The target is an ABM domain-containing protein from Haladaptatus: MSEVVLVRQQLRPRKTEKLREWCAELEAREDEVMETLDNERVFTEARFLRSSEDGDFLFTFMEADDIEATKEAVEASEFDIDDDHAEVMDDVLVSGSTELLTPLDYFSNSARM

The starting binder is a nanobody: EVQLVESGGGLVQAGGSLGLSCSASGLTNSGTESGWYRQAPGKQREFVARIDYFFRKIYADTVKGRFTISRDNAKNTVYLQMNSLKPEDTAVYYCSSELQGDTEYWGQGTLVTVSS

Backbone model:
């Protein structure tokens, strides 16, 4: 059974473009990203930006085999791209702004194949 | 009420190792971000290491390769393993934990003294 999490984090002022550029770089380095997702047993990861007068927020959706196992794999990671990602997130996100949203339901239709 | 308690500080010779731990009580869930900071006499408090909700780790340049932060959510405990210690690592080490929202909690600190 896969598990899902949705996280909301606040962006620091004037850091949204850096986040956009980093996400574009991740897409360009897709092979490396897929290698890390395999190691983490993450099936789906998606990032969303919400812009408003109250500030910009990053929403991250993750579907994994076991979220706690994913965390252990991230902790043990020796991939350079994971180090780069951590440094970017530390720079663009407000510390302590992480909020976990409560999941209500989740359906994954295998017809996607 | 959230309380953070550091332990593991002490006197160690240069080149030695020391493990610090930070136990949290009063949390209903694991904190979303935890870290270690240190303050040497006469200096400002400085960042040492941070671990986020996804267990991503960030280190100060001065400790990279020598210090390791880790986390055990089942025990609500954050660790700092310090290897290859230098006299300039002498400081009071504080742990911090940030819960959902903006609340930041700090421990009382544990003294680490590295003798030459």
């Amino acid at each position: 059974m896969s598990e899902v999490v949705l996280v909301r984090q606040q962006l620091r002022p004037r850091k949204t473009e850096k986040l956009r550029e980093w996400c574009a770089e991740l897409e360009a380095r897709e092979d490396e990203v897929m290698e890390t997702l395999d190691n983490e047993r993450v099936f789906t990861e998606a990032r969303f930006l919400r812009s408003s007068e109250d500030g910009d927020f990053l929403f991250t959706f993750m579907e994994a085999d076991d979220i706690e196992a994913t965390k252990e794999a991230v902790e043990a990671s020796e991939f350079d791209i994971d180090d780069d990602h951590a440094e970017v997130m530390d720079d663009v996100l407000v510390s302590g702004s992480t909020e976990l949203l409560t999941p209500l339901d989740y359906f994954s239709n295998s017809a996607r194949m | 009420e959230v309380q953070l308690v550091e332990s593991g500080g002490g006197l160690v010779q240069a080149g030695g190792s020391l493990g610090l731990s930070c136990s949290a009580s009063g949390l209903t869930n694991s904190g979303t971000e935890s870290g270690w900071y240190r303050q040497a006499p006469g200096k400002q408090r400085e960042f040492v290491a941070r671990i986020d909700y996804f267990f991503r780790k960030i280190y100060a340049d001065t400790v990279k390769g020598r210090f390791t932060i880790s986390r055990d959510n089942a025990k609500n405990t954050v660790y700092l393993q310090m290897n290859s210690l230098k006299p300039e690592d002498t400081a009071v080490y504080y742990c911090s934990s940030e819960l959902q929202g903006d609340t930041e909690y700090w421990g009382q600190g544990t003294l680490v003294t590295v003798s030459s």

The site spans target helices bearing Lys71, Glu75 and Asp90, strands with hydrophobic Val7 and Met62, and a loop from Ser95 to Leu100. Numbering runs sequentially along each chain, without an antibody scheme. All structures and outcomes here are computed, and none has been measured. Each design swaps residues in the template, the best binder so far.

Would p.Arg50Ser + p.Tyr53Leu + p.Phe55Met make the complex more or less stable?

Result: Less stable, by prediction. CDR2 gives up a charge and two rings, but neither this design nor the starting binder docks convincingly, so contacts cannot tell us why.

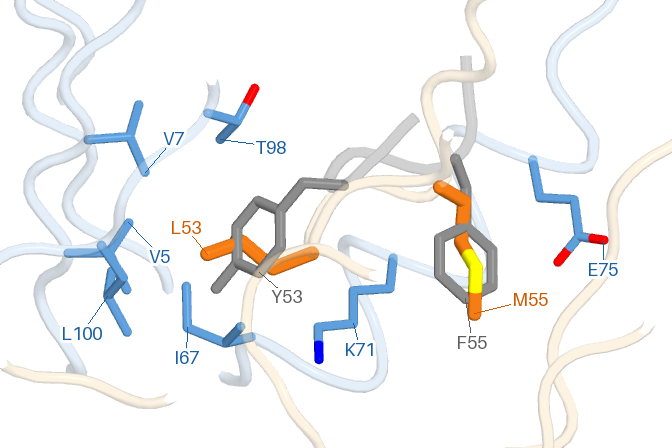
Binder p.Tyr53Leu + p.Phe55Met, old side chains gray and new ones orange, near target Val7, Lys71 and Glu75 in blue. Throughout, dashed lines are the polar contacts of just the one model drawn; the text follows the consensus of the predictions, so the two can differ.

Which way does p.Glu33Asp + p.Tyr53His + p.Phe55Leu shift affinity?

Result: Downward, the model predicts. A CDR1 acid shortens and two CDR2 side chains shrink, with the pose still uncertain.

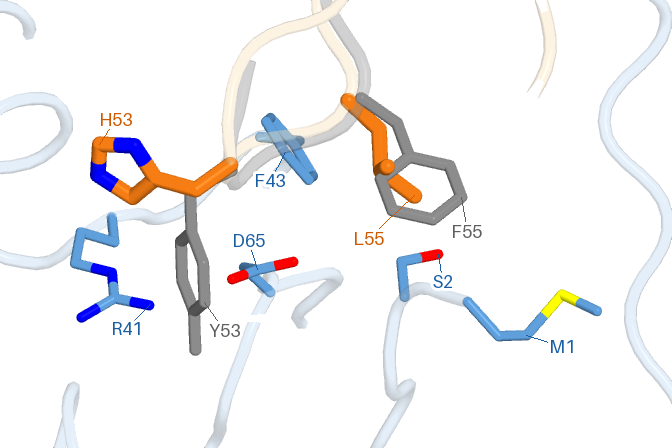
Binder p.Tyr53His + p.Phe55Leu near target Arg41, Phe43 and Asp65, with the old binder overlaid on the new pose.

Should we expect p.Tyr53Gln + p.Phe55Glu to change binding?

Result: Yes, for the worse in the model. Two CDR2 aromatics give way to polar side chains, and no reliable placement emerges.

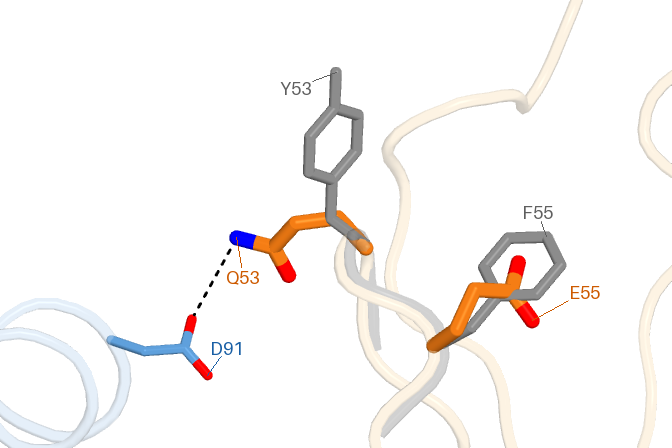
Binder p.Tyr53Gln + p.Phe55Glu near target Asp91, with the old binder overlaid on the new pose.

Would the binder hold on more firmly with p.Phe54Asp + p.Glu98Met + p.Asp102Thr?

Result: No, a looser hold is predicted. CDR2 trades a ring for an acid while CDR3 sheds two acids, again without trustworthy contacts.

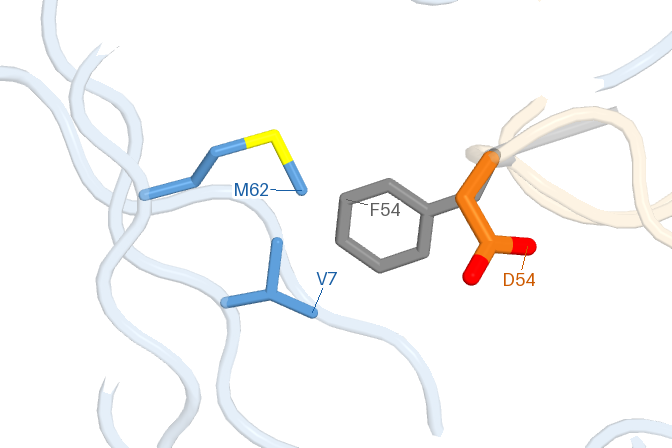
Binder p.Phe54Asp near target Val7 and Met62.

Does p.Thr32Ser + p.Tyr53Lys + p.Glu98Gln strengthen or weaken binding?

Result: It is predicted to weaken it. Changing all three loops leaves the docking unresolved, and the starting binder remains the template.

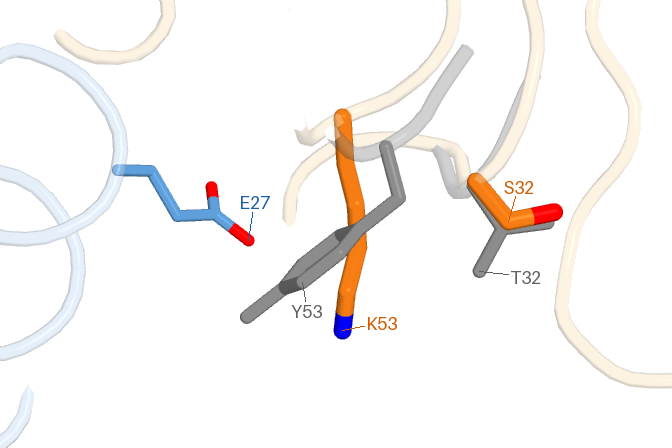
Binder p.Thr32Ser + p.Tyr53Lys near target Glu27, with the old binder overlaid on the new pose.

What does p.Glu98Tyr do to the interaction?

Result: It greatly tightens the modelled interaction. A credible pose appears, with the new CDR3 tyrosine lying against target Ser95 and Gly96. A flat ring plausibly suits these small loop residues better than a charge that is costly to bury. This becomes the template.

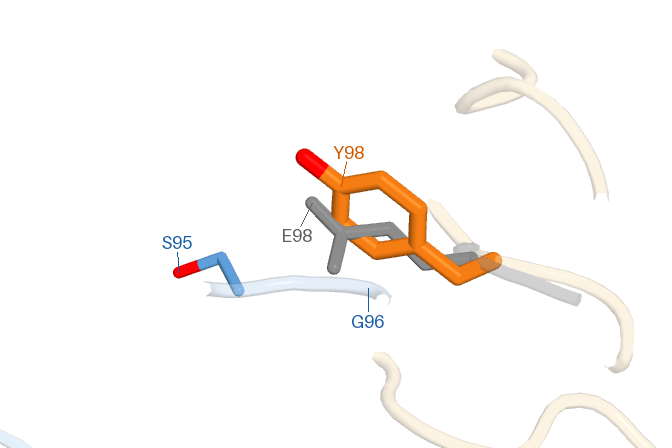
Binder p.Glu98Tyr beside target Ser95 and Gly96.

Would p.Gln100Asn make the complex more or less stable?

Result: Less stable, by prediction. The shorter CDR3 amide keeps its hydrogen bond to the backbone of target Leu100 and its contact with target Glu99, but no longer nestles against that leucine. Binder Tyr53 also leaves target Thr98. Reduced packing may explain the drop.

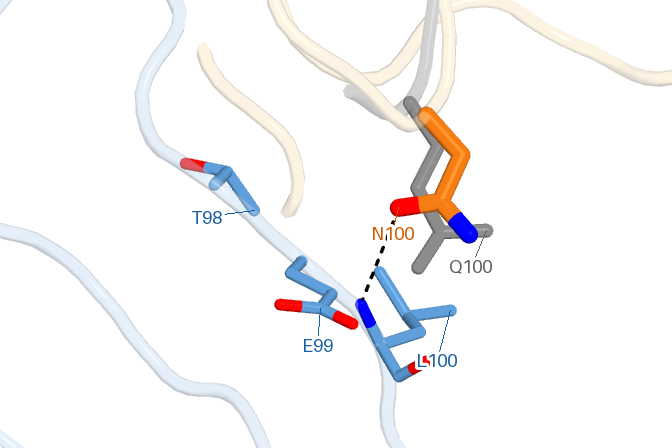
Binder p.Gln100Asn beside target Thr98, Glu99 and Leu100.

Which way does p.Phe55Gly + p.Ile58Val shift affinity?

Result: Upward, the model predicts. In CDR2, Phe55 rests on target Lys71 and Glu75, whereas glycine only grazes that helix. Valine keeps isoleucine's contacts with target Ala86, Glu87 and Asp90. Less bulk or a freer backbone may help the loop settle, though neither swap is tested alone. Both enter the template.

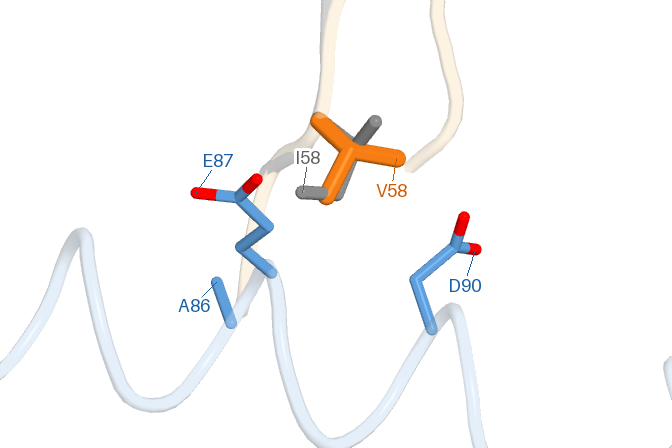
Binder p.Ile58Val beside target Ala86, Glu87 and Asp90.

Should we expect p.Glu33Leu + p.Lys57Ser + p.Val58Leu to change binding?

Result: Yes, much for the worse in the model. Leucine in CDR1 cannot reproduce Glu33's hydrogen bond to the backbone of target Gly96. In CDR2, serine loses Lys57's packing and hydrogen bond with target Glu75, and Leu58 loses target Ala86. Binder Gly55 gains a backbone bond to that glutamate, apparently too little compensation.

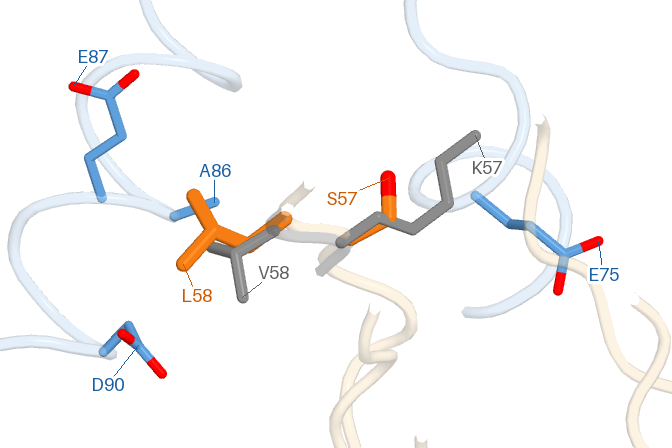
Binder p.Lys57Ser + p.Val58Leu near target Glu75, Ala86, Glu87 and Asp90.

Would the binder hold on more firmly with p.Gly55Arg + p.Val58Tyr + p.Tyr98Met?

Result: No, a far looser hold is predicted. Binder Arg55 and Lys57 both gain salt bridges to target Glu75, but position 58 loses target Glu87, and position 98 keeps only target Gly96. Binder Glu33, Ile51 and Tyr53 also lose packing. New charge pairs seem unable to offset a poorer fit.

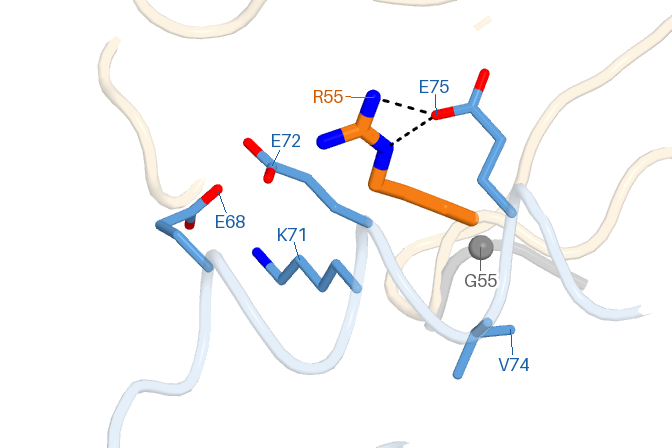
Binder p.Gly55Arg near target Lys71, Val74 and Glu75.

Does p.Gly55Ile strengthen or weaken binding?

Result: It is predicted to weaken it sharply. Isoleucine presses on target Lys71, Val74 and Glu75, which glycine merely brushes. Meanwhile, binder Ile51, Tyr53 and Arg56 lose packing against target Glu75, Thr98 and His85, respectively. This lone swap suggests that bulk at 55 makes local contact at its neighbors' expense.

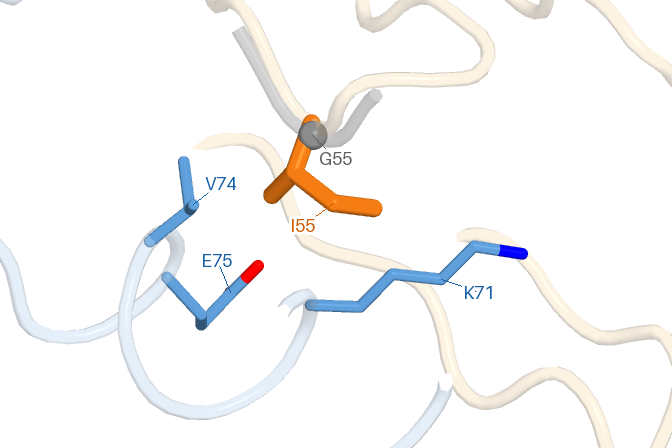
Binder p.Gly55Ile beside target Lys71, Val74 and Glu75.

What does p.Thr32Ile + p.Tyr53Ser + p.Gly55His do to the interaction?

Result: It greatly loosens the modelled interaction. Binder Tyr53 spans target Val7, Lys71, Thr98 and Leu100, a surface serine hardly reaches. Histidine adds a hydrogen bond to target Glu75, and position 32 stays against target Thr98. Losing the tyrosine and filling position 55 may both hurt.

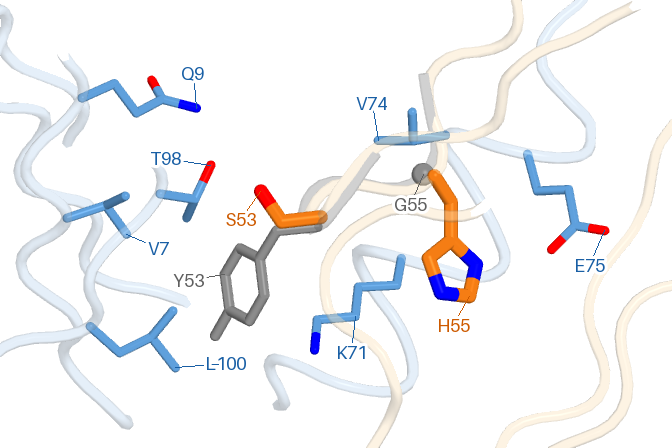
Binder p.Tyr53Ser + p.Gly55His near target Val7, Lys71, Glu75 and Thr98.

Would p.Ser30Glu + p.Arg56Tyr + p.Gln100Asn make the complex more or less stable?

Result: More stable, by prediction. In CDR1, Ser30 has no lasting partner, while glutamate forms a salt bridge with target Lys71 and touches target Leu100, despite the like charge of target Glu68 nearby. In CDR2, Tyr56 gives up arginine's hydrogen bond to target His85 and contact with target Met89, but lies across the target's Val74, Asp82, His85 and Ala86.

Binder Asn100 keeps the bond to target Leu100 while leaving target Glu99. That swap is unfavorable alone in an earlier template, so the other two probably supply the gain. All three carry forward.

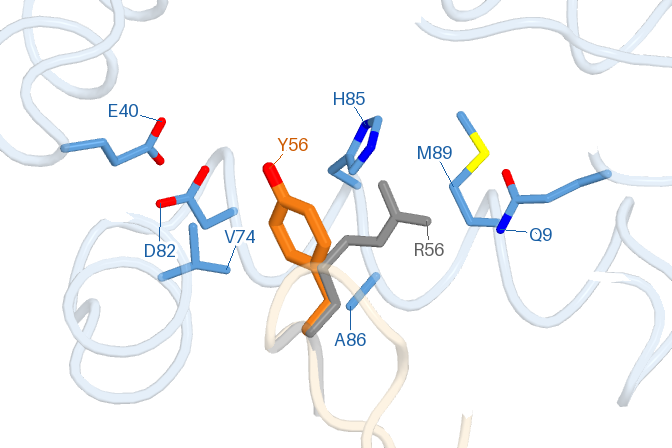
Binder p.Arg56Tyr among target Val74, Asp82, His85, Ala86 and Met89.

Which way does p.Asn29Ile + p.Glu30Ser + p.Phe54Met shift affinity?

Result: Steeply downward, the model predicts. Serine replaces the salt bridge with hydrogen bonds to target Glu68 and Lys71. Binder Phe54 covers strand residues Val7, Thr60 and Met62 of the target, but methionine keeps only the last and leans toward the helix. Either loss could matter, while binder position 29 has no steady contact before or after.

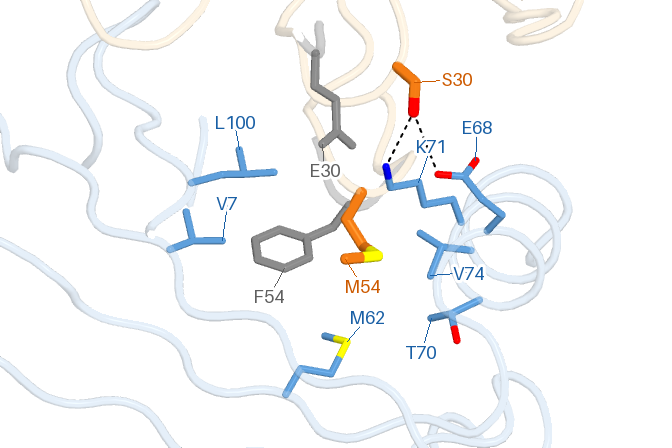
Binder p.Glu30Ser + p.Phe54Met near target Val7, Met62, Glu68 and Lys71.

Should we expect p.Lys57Arg + p.Tyr98Phe + p.Asn100Leu to change binding?

Result: Yes, for the worse in the model. Arginine and phenylalanine preserve the contacts with target Glu75 and Gly96, respectively. Leucine forfeits asparagine's hydrogen bond and packing with target Leu100, which binder Glu30 also leaves. That makes the leucine the likeliest cause, though it is not isolated.

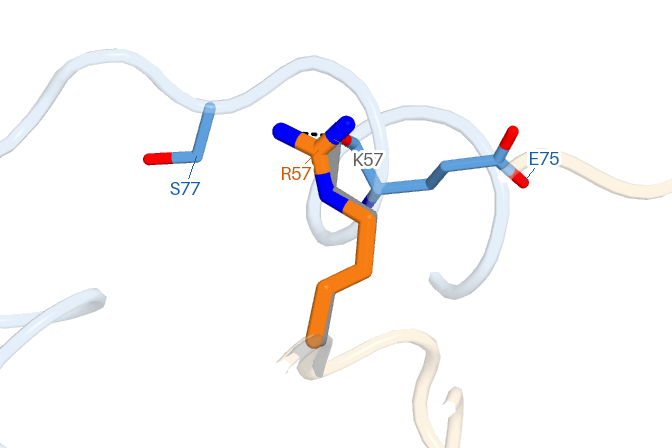
Binder p.Lys57Arg near target Glu75 and Ser77.

Would the binder hold on more firmly with p.Tyr53Trp + p.Phe54Ile + p.Asn100Lys?

Result: No, a looser hold is predicted. Tryptophan still covers target Val5, Val7 and Leu100 but lacks tyrosine's hydrogen bond to target Lys71. Isoleucine shifts from target Val7 and Thr60 toward the helix, and lysine lets go of target Leu100. Any of these could contribute.

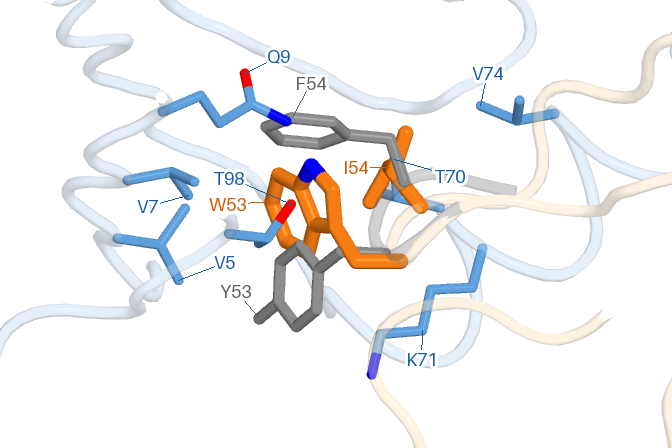
Binder p.Tyr53Trp + p.Phe54Ile near target Val5, Val7, Lys71 and Val74.

Does p.Tyr53Thr + p.Phe54Ile + p.Asn100Gly strengthen or weaken binding?

Result: It is predicted to weaken it severely. The binder no longer finds a dependable pose. Removing both CDR2 rings from the target's strands, along with the amide at its loop, probably leaves too few anchors.

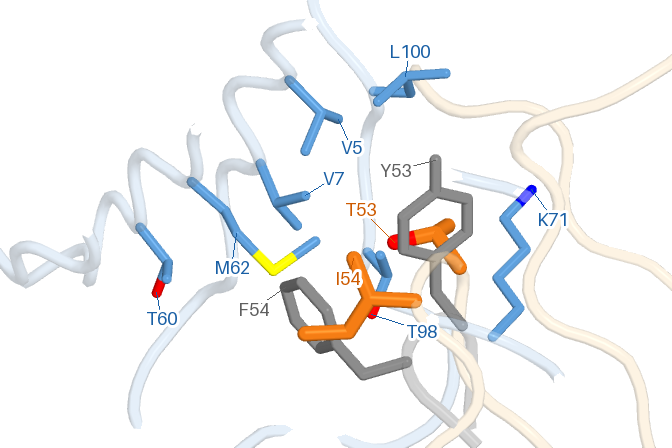
Binder p.Tyr53Thr + p.Phe54Ile near target Val5, Val7, Thr60 and Met62.

The best design overall, predicted to bind far better than the start, carries p.Ser30Glu + p.Phe55Gly + p.Arg56Tyr + p.Ile58Val + p.Glu98Tyr + p.Gln100Asn.

Its sequence is: EVQLVESGGGLVQAGGSLGLSCSASGLTNEGTESGWYRQAPGKQREFVARIDYFGYKVYADTVKGRFTISRDNAKNTVYLQMNSLKPEDTAVYYCSSYLNGDTEYWGQGTLVTVSS

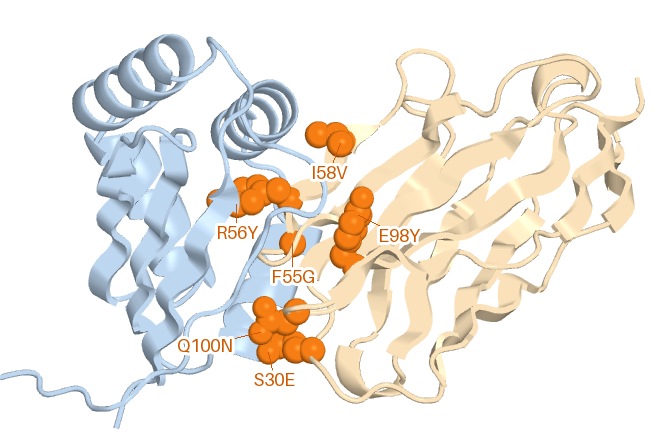
The final complex, with the target pale blue, the binder pale orange and side chains that differ from the start as orange spheres.

For this target, the predictions favor an aromatic CDR2: Tyr53 and Phe54 over the target's hydrophobic strands, Tyr56 against its helices, and a tiny glycine at 55. In CDR3 they favor Tyr98, the clearest single gain, and an amide at 100 to bond with the target's loop backbone, with glutamine ahead in the only direct comparison.

Around that core, with support only from combined swaps, they favor binder Glu30 facing target Lys71, binder Glu33 and Lys57 bonding to the target's backbone, and a compact valine at 58. They disfavor bulk at 55, stripping away the rings, and trading those backbone bonds for hydrophobic side chains.